# A two-helix minibinder against a Nocardia DUF4254 protein

A tryptophan, with its broad indole ring, marks one end of a long, mostly helical site on the DUF4254 domain-containing protein from Nocardia. A 65-residue minibinder was modelled against this site, and each new design was compared with the incumbent, the best design up to that point. Every structure and outcome here was computed, and none was measured.

Target sequence, possibly one domain of the protein: MMRAVCGFAGTSDPVLHAAHELAGLHERREQLVPGDTSEIDWQRAHLVCEIDRWVVLRSPRPATTAPMHTESIGAVVDRMAHFAAITYRALACGAEAELRAAQTRLHELACGYDDLVVEVANGARRLPDGPEDDTPENGDAQPSRNRPRTE

Starting binder sequence: DKELKKELSLLGEIQRKYSKLLGKLVKKLKKKLKGKSEEEKKKIFKEAQKASREFFVEMVKKAEQ

Folding the sequences together gives this model.
């Protein structure tokens, strides 16, 4: 039974709702490129964070030895919505190679999502804190992220 | 917890069915779009996207029963 938490009255399935909203946002995004997508991208980031927050609040604590996954649940859902929208655009444009690639990526993500959910629900997989950006920072030459910590 | 696992697994099931729907829809649309004008293609594409979103909504509704 999904109940309203303080300030969320009327939301019965926040993860399913966010996933549906992400699909719509990506469809609109494909219609705007190469134009300004910043408003849509802010809304996507918000929905991803909502998914991840909901998951963290309800998942069991993973073992400290459990392996870390590279993407959050919300990020995976967002990428699936992205490739679904690409599928429609590639079909409309007759871009066969792009169409097949997008369908392959979507299938791979759907399979990976199912595996990840089982592991997260069982506490066997750790998730990152949530996406700030999908820019690869830790694997690239940007080592200036240390900050003094207060005690 | 049990509710988290159920909801995330349900989302995964919906996403898998949606992916399969898209695959079937692509095959049907290729045939339907053949020989159509650009205006007709846009209309057919828009209708297909709407139907796909309605499918997603219906799957969510079934899950909440």
């Amino acid at each position: 039974m999904m109940r309203a938490v303080c300030g969320f009255a009327g939301t019965s399935d926040p993860v399913l709702h966010a996933a549906h909203e992400l699909a719509g946002l990506h469809e609109r995004r494909e219609q705007l490129v190469p134009g300004d997508t910043s408003e849509i991208d802010w809304q996507r980031a918000h929905l991803v964070c909502e998914i991840d927050r909901w998951v963290v609040l309800r998942s069991p604590r993973p073992a400290t030895t459990a392996p870390m996954h590279t993407e959050s649940i919300g990020a995976v859902v967002d990428r699936m919505a992205h490739f679904a929208a690409i599928t429609y655009r590639a079909l409309a444009c007759g871009a066969e190679a792009e169409l097949r690639a997008a369908q392959t990526r979507l299938h791979e993500l759907a399979c990976g999502y199912d595996d990840l959910v089982v592991e997260v629900a069982n506490g066997a997989r750790r998730l990152p804190d949530g996406p700030e950006d999908d820019t690869p920072e830790n694997g690239d030459a940007q080592p200036s992220r240390n900050r003094p910590r207060t005690e | 917890d049990k509710e988290l696992k159920k909801e995330l697994s349900l989302l995964g099931e919906i996403q898998r069915k949606y992916s399969k729907l898209l695959g079937k829809l692509v095959k049907k649309l290729k045939k339907k779009l053949k020989g159509k004008s650009e205006e007709e293609k846009k209309k057919i594409f828009k209708e297909a996207q709407k139907a796909s979103r309605e499918f997603f909504v219906e799957m969510v509704k079934k899950a909440e029963q």

The binder's first helix ran from target Trp54 past Met80 to Leu91, and its second returned by Tyr88 and Glu27 toward Leu16.

## Along the first helix

The first design changed leucine 4 to histidine and glutamate 7 to phenylalanine. The leucine had lain against target Trp54, Val55, Arg58 and Ser59, and the glutamate against Trp54, near the like charge of Asp13. The predicted effect on binding was a large reduction. The binder could no longer be placed reliably. A polar ring may suit the leucine's niche poorly, but neither mutation was isolated.

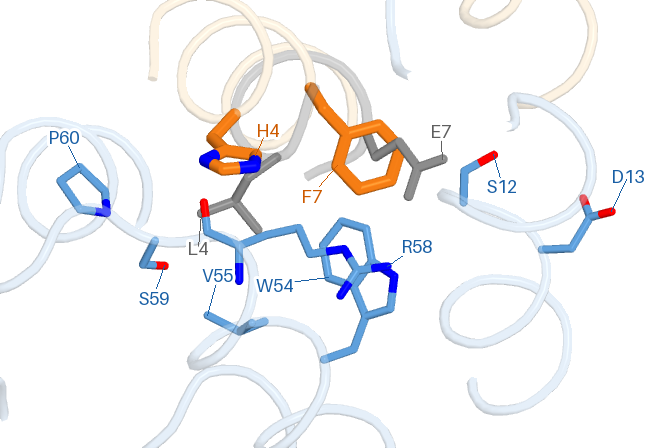
Leucine 4 to histidine and glutamate 7 to phenylalanine near target Trp54 and Arg58, with old side chains gray, new ones orange and target residues blue. Only one of the repeated predictions is pictured each time, with dashes for its possible hydrogen bonds; the description keeps to bonds found in a majority of the models.

Glycine 12 to asparagine was paired with lysine 30 to valine. The glycine had grazed target Tyr113 and Asp114, while the lysine touched Leu91 and formed a salt bridge with Glu96. Introduced into the incumbent, the pair produced a large loss in predicted binding. No dependable arrangement emerged; crowding at position 12 and removal of the charge were both plausible causes.

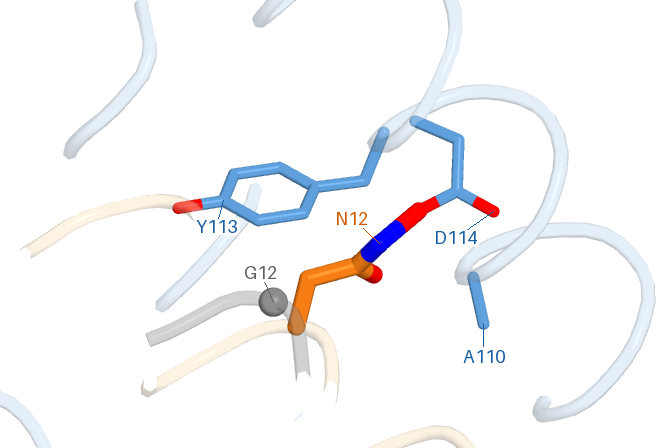
Glycine 12 to asparagine beside target Tyr113 and Asp114.

## The second helix at Tyr88 and Glu27

Phenylalanine 45 to isoleucine replaced a ring resting on target Tyr88 and Ala92. With this mutation, the model showed much tighter binding, and the design became the incumbent. The isoleucine met target Tyr88 and Leu91, while binder Leu10 gained target Leu16 and binder Leu22 gained target Thr87. Removing the bulky ring may have let both helices settle more closely.

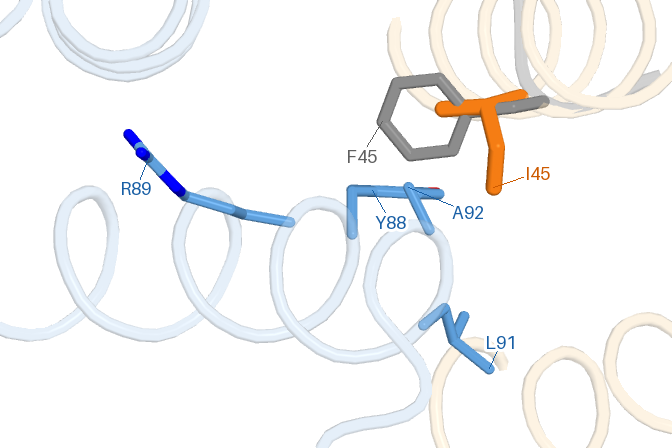
Phenylalanine 45 to isoleucine among target Tyr88, Leu91 and Ala92.

Arginine 53 to tyrosine altered the residue that formed a salt bridge with target Glu27. Predicted affinity went down. The tyrosine touched target Ala23 and Glu27, but binder Leu10 and Leu33 lost contacts. A neutral ring apparently could not substitute for the charge pair.

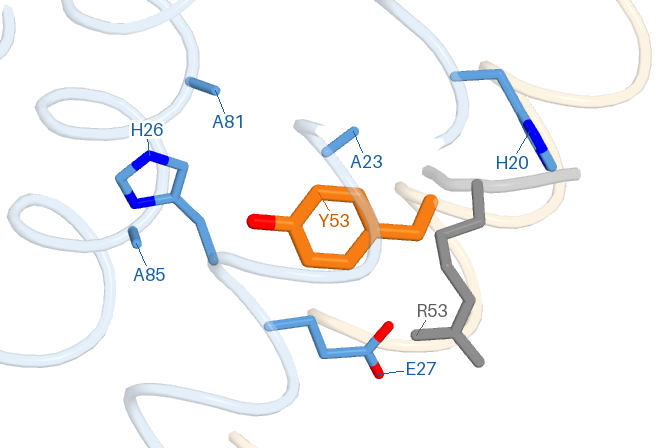
Arginine 53 to tyrosine near target Ala23 and Glu27.

## The binder's termini

Glutamate 3 to threonine shortened a side chain that only brushed target Trp54 and Arg58. The prediction placed it about level with the incumbent, which was retained. The threonine found no consistent partner, and although binder Leu10 and Arg16 lost contacts, the position seemed peripheral.

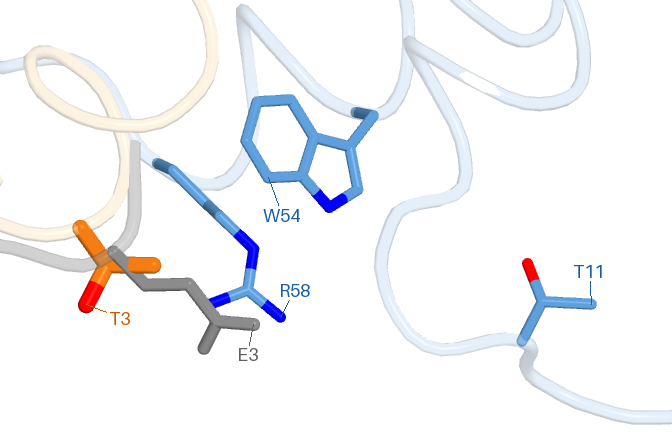
Glutamate 3 to threonine near target Trp54 and Arg58.

Leucine 4 to arginine came with glutamate 64 to aspartate. The leucine had occupied the niche by target Trp54 and Val55, and the glutamate had scarcely reached Asp13. Modelled binding suffered. The aspartate remained marginal, while the arginine kept only target Arg58, suggesting that lost hydrophobic packing was the greater cost.

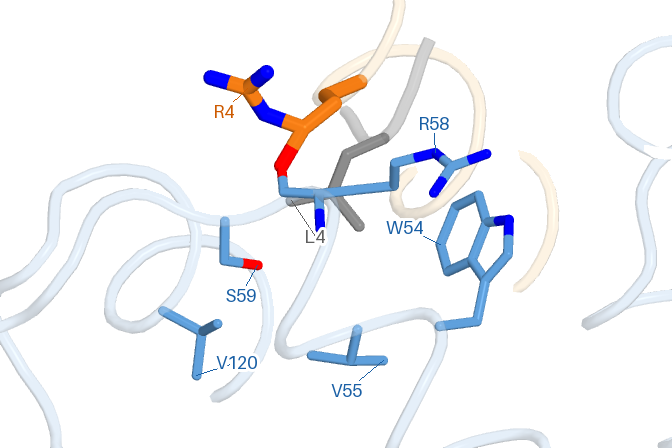
Leucine 4 to arginine beside target Trp54, Val55 and Arg58.

## Around Glu96 and Met80

Lysine 30 to tyrosine and glutamine 49 to leucine replaced, respectively, a salt-bridge partner of target Glu96 and a neighbor of Glu27 and Tyr88. The computed effect on binding was a reduction. The tyrosine touched target Leu91 and hydrogen-bonded to Glu96, and the leucine kept the glutamine's neighbors. Either the lost charge or a nonpolar group beside Glu27 could have been responsible.

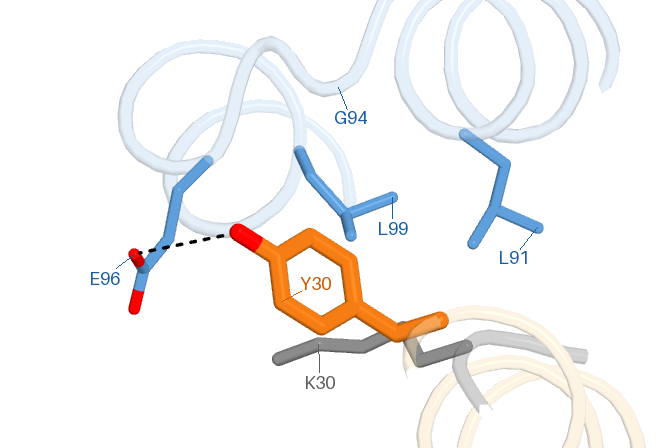
Lysine 30 to tyrosine near target Leu91 and Glu96.

Leucine 33 to arginine was combined with phenylalanine 56 to leucine. The old residues had lain on target Leu91 and His20, respectively. Together the mutations produced no net change in predicted binding, and the incumbent stood. The arginine bonded to the backbone of target Leu91 and paired with Glu96, whereas the new leucine merely skimmed Ala23. A gain and a loss may have cancelled.

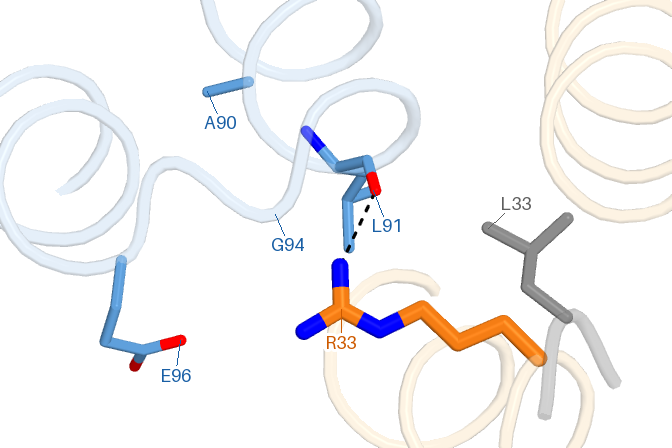
Leucine 33 to arginine near target Leu91 and Glu96.

Glutamine 15 to alanine trimmed a side chain that rested on target Met80. The model showed looser binding. The alanine hardly reached target Met80 or Ala110, and binder Arg16 and Leu22 each lost a contact. A methyl group was probably too short to fill the middle of the interface.

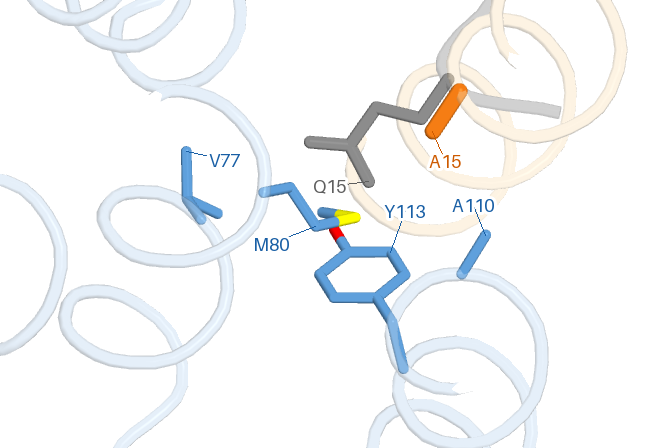
Glutamine 15 to alanine near target Met80 and Ala110.

One design combined leucine 4 to phenylalanine, glycine 23 to alanine and valine 26 to arginine. The leucine had sat by target Trp54, the glycine just within reach of Gln103, and the valine on Leu91 and Leu99. Predicted affinity fell sharply. The phenylalanine extended to target Pro60, Val120 and Ala121, the alanine added little, and the arginine paired with Glu96 while approaching the like charge of Arg100. Binder Arg16 and Leu25 lost contacts, but these shifts did not identify which mutation was responsible.

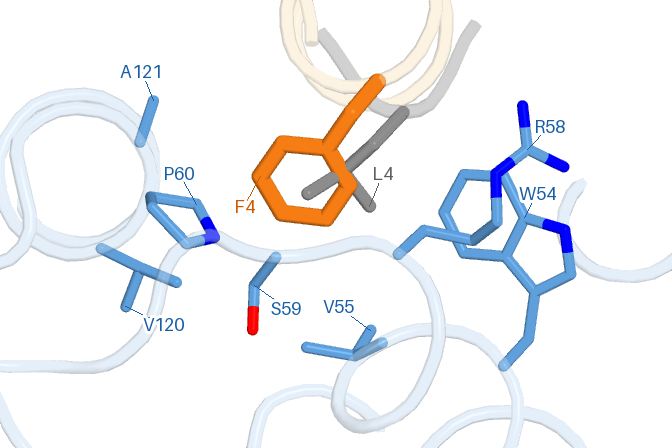
Leucine 4 to phenylalanine among target Trp54, Val55, Pro60 and Val120.

Another changed glutamine 15 to isoleucine, leucine 22 to glutamine and leucine 25 to phenylalanine. These positions had touched, in turn, target Met80, the patch of Ala84, Thr87 and Tyr88, and Tyr88 alone. The prediction placed the design far below the incumbent. The isoleucine met target Met80 and Ala110, the glutamine kept the patch and bonded to the Ala84 backbone, and the phenylalanine made only glancing contact with Tyr88. Burying an amide and misfitting a ring may both have been costly.

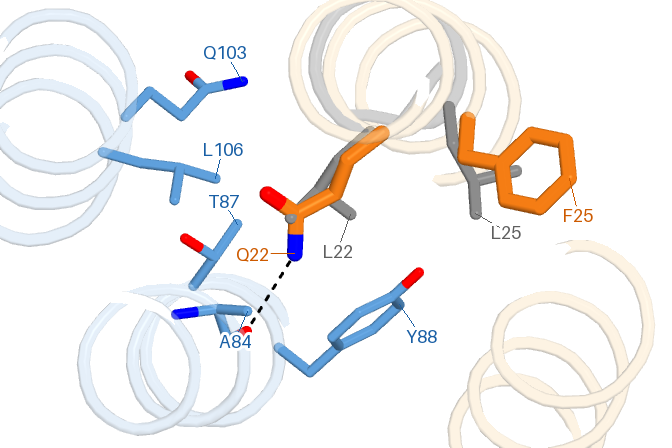
Leucine 22 to glutamine and leucine 25 to phenylalanine near target Ala84, Thr87 and Tyr88.

## The rim at Asp13

Glutamate 64 to tyrosine enlarged a residue at the fringe of target Asp13. Modelled binding was essentially unaffected, and the mutation was not kept. The tyrosine hydrogen-bonded to target Asp13 and touched Leu16, but binder Glu7 and Leu10 lost those same partners, so contacts seemed merely to have been exchanged.

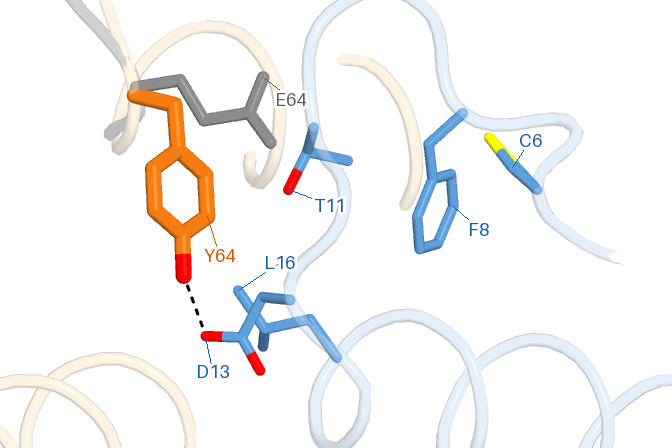
Glutamate 64 to tyrosine beside target Asp13 and Leu16.

Glutamate 7 to phenylalanine was next tried with glycine 23 to aspartate. The glutamate had touched target Asp13 and Trp54, and the glycine had grazed Gln103. The expected effect on binding was a reduction. The ring lay on target Val15, Leu16 and Trp54, and the aspartate hydrogen-bonded to Gln103. Binder Leu8 and Leu11 both changed partners, so either added side chain may have displaced the helix.

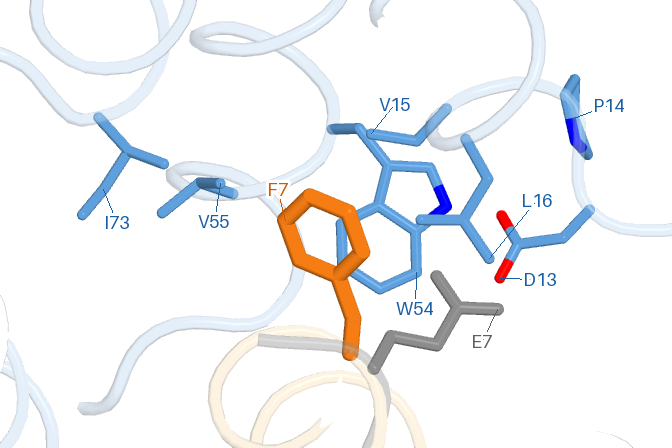
Glutamate 7 to phenylalanine near target Val15, Leu16 and Trp54.

Glutamate 7 to aspartate, lysine 30 to arginine and glutamate 64 to phenylalanine altered the two acids near target Asp13 and the partner of Glu96. The combination produced a loss in predicted binding. The aspartate formed a salt bridge with target Arg58, the arginine kept Glu96 but neared Arg100, and the phenylalanine reached Leu16. Repulsion from Arg100, or contacts lost by binder Leu10 and Leu11, may have outweighed these gains.

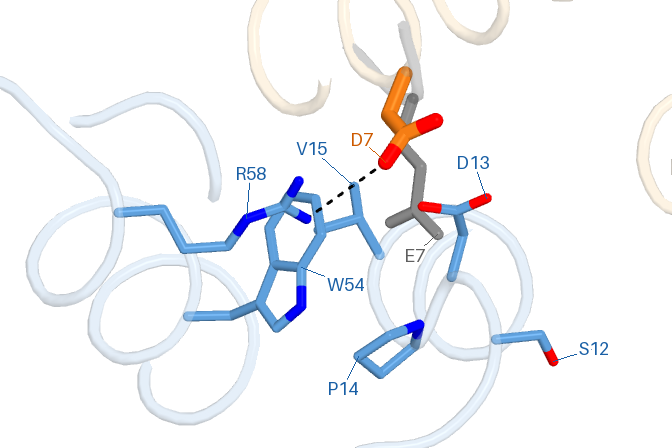
Glutamate 7 to aspartate near target Asp13, Trp54 and Arg58.

## From Trp54 to Ala121

Leucine 4 to phenylalanine, lysine 5 to phenylalanine and glutamate 7 to glutamine were introduced together. The leucine had packed by target Trp54, the lysine had no lasting partner in the incumbent, and the glutamate lay near Asp13. The model showed tighter binding, and all three mutations entered the incumbent. Binder Phe4 met target Val15, Trp54, Val55 and Arg58, while Phe5 covered target Ser59, Pro60, Val120 and Ala121. The glutamine touched Asp13 without a like charge. Wider nonpolar coverage and less repulsion probably helped, in unknown shares.

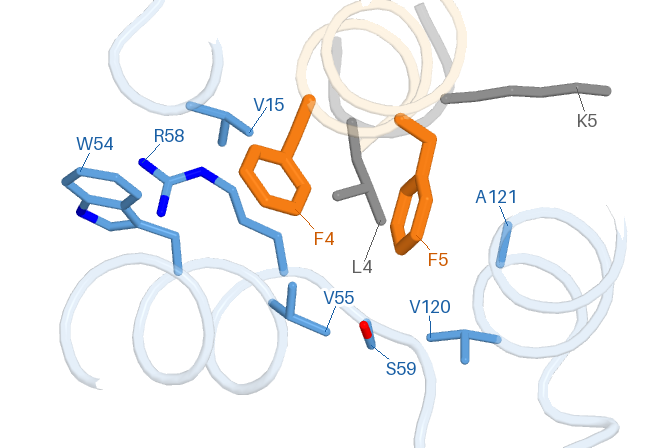
Leucine 4 to phenylalanine and lysine 5 to phenylalanine near target Trp54, Val120 and Ala121.

Phenylalanine 5 to lysine accompanied glutamine 49 to asparagine and phenylalanine 56 to methionine. The old residues had contacted, in turn, the target's Val120 patch, Glu27 and Tyr88, and Phe8 and His20. Predicted affinity declined. The lysine kept only target Ala121, the asparagine hydrogen-bonded to Glu27 and retained Tyr88, and the methionine just brushed Phe8. Lost aromatic packing at either site was a likely cause.

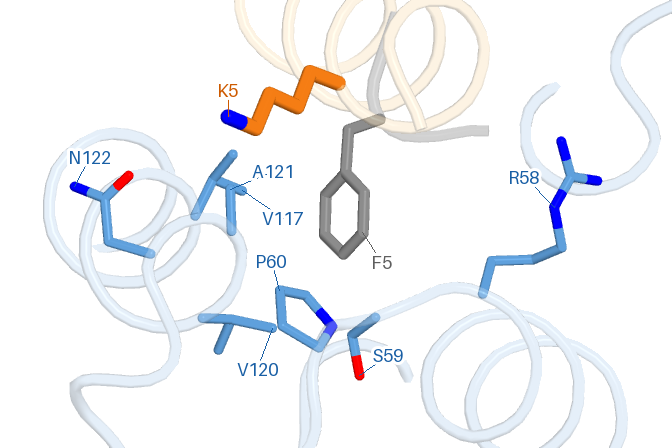
Phenylalanine 5 to lysine near target Ser59, Val120 and Ala121.

Leucine 8 to asparagine was paired with leucine 29 to arginine. The former leucine had lain on target Val15 and Val117, with a backbone hydrogen bond to Tyr113, and the latter on Leu91. The prediction placed this design far below the incumbent. Its position on the target became uncertain, plausibly because both mutations set polar groups against nonpolar surfaces.

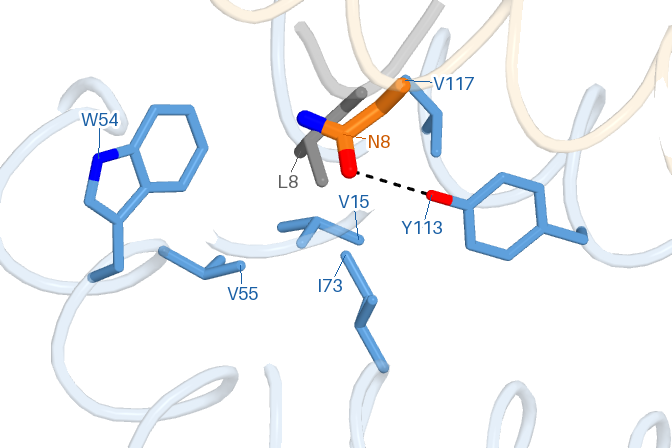
Leucine 8 to asparagine among target Val15, Tyr113 and Val117.

Phenylalanine 5 to methionine and phenylalanine 56 to asparagine replaced the ring on the target's Val120 patch and the ring on its Phe8 and His20. Modelled binding weakened. The methionine preserved its predecessor's contacts, whereas the asparagine held none steadily. This pointed toward position 56, without excluding a cost at position 5.

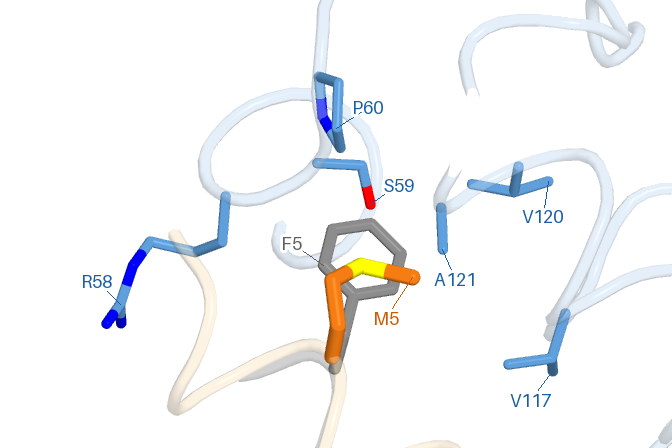
Phenylalanine 5 to methionine near target Pro60, Val120 and Ala121.

## The edge beyond Leu91

Valine 26 to arginine was combined with isoleucine 45 to arginine. The valine had touched target Leu91 and Leu99, and the isoleucine Tyr88, Leu91 and Ala92. The predicted effect on binding was an improvement, and both mutations were kept. Binder Arg26 paired with target Glu96, hydrogen-bonded to Gln103 and lay along Leu99 and Arg100 despite the latter's charge. Binder Arg45 reached target Ala92 and Gly94, and binder Tyr18 gained a hydrogen bond to target Thr87. Long, flexible side chains may suit this edge, although Arg26 had also appeared in a much poorer design and neither mutation could be credited alone.

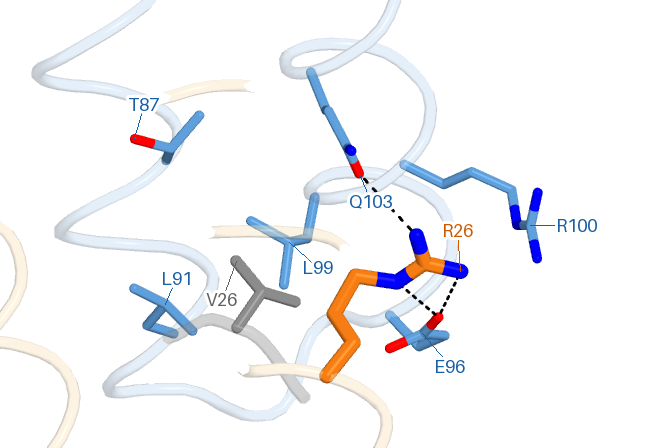
Valine 26 to arginine near target Glu96, Leu99, Arg100 and Gln103.

## The assembled interface

That design was the best overall, with a confidently modelled interface and predicted binding far better than the start. It differed from the start by Phe4, Phe5, Gln7, Arg26 and Arg45.

Final binder sequence: DKEFFKQLSLLGEIQRKYSKLLGKLRKKLKKKLKGKSEEEKKKIRKEAQKASREFFVEMVKKAEQ

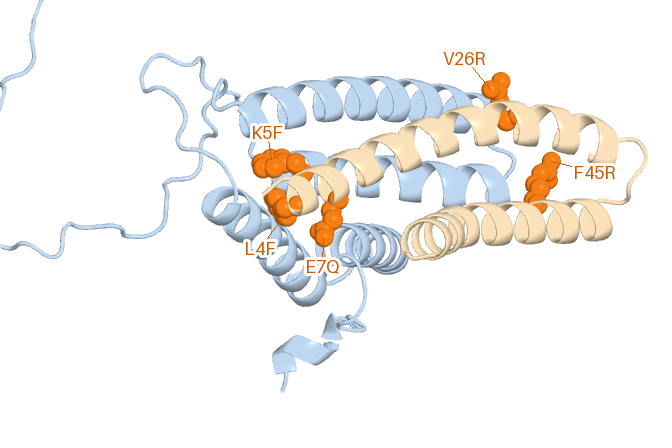
The final complex, with the target pale blue, the binder pale orange and side chains that differ from the start shown as orange spheres.

## What the target favored

At the Trp54 end, the predictions favored hydrophobic side chains at binder positions 4, 5, 8 and 11, covering target Val15, Leu16, Trp54, Val117 and Val120, with a neutral amide at position 7 beside Asp13. In the middle, they favored glutamine over alanine at position 15 against target Met80, and the retention of binder Leu22 and Leu25 by target Thr87 and Leu91. Binder Arg16, Arg26 and Arg53 supplied positive partners for target Asp114, Glu96 and Glu27. Isoleucine was clearly preferred to phenylalanine at position 45, where arginine also served alongside Arg26. Phenylalanine stayed at position 56 on target His20, although leucine was tolerated in one pairing, and positions 3 and 64 appeared permissive.

The predictions argued against shortening position 15 to alanine or replacing Arg53 with tyrosine. More tentatively, because the mutations came in groups, they disfavored polar residues at positions 4, 8, 22, 29 and 56, replacement of Lys30, and side chains added at Gly12 or Gly23. New contacts alone were a poor guide, since several designs that gained them also loosened the modelled packing elsewhere.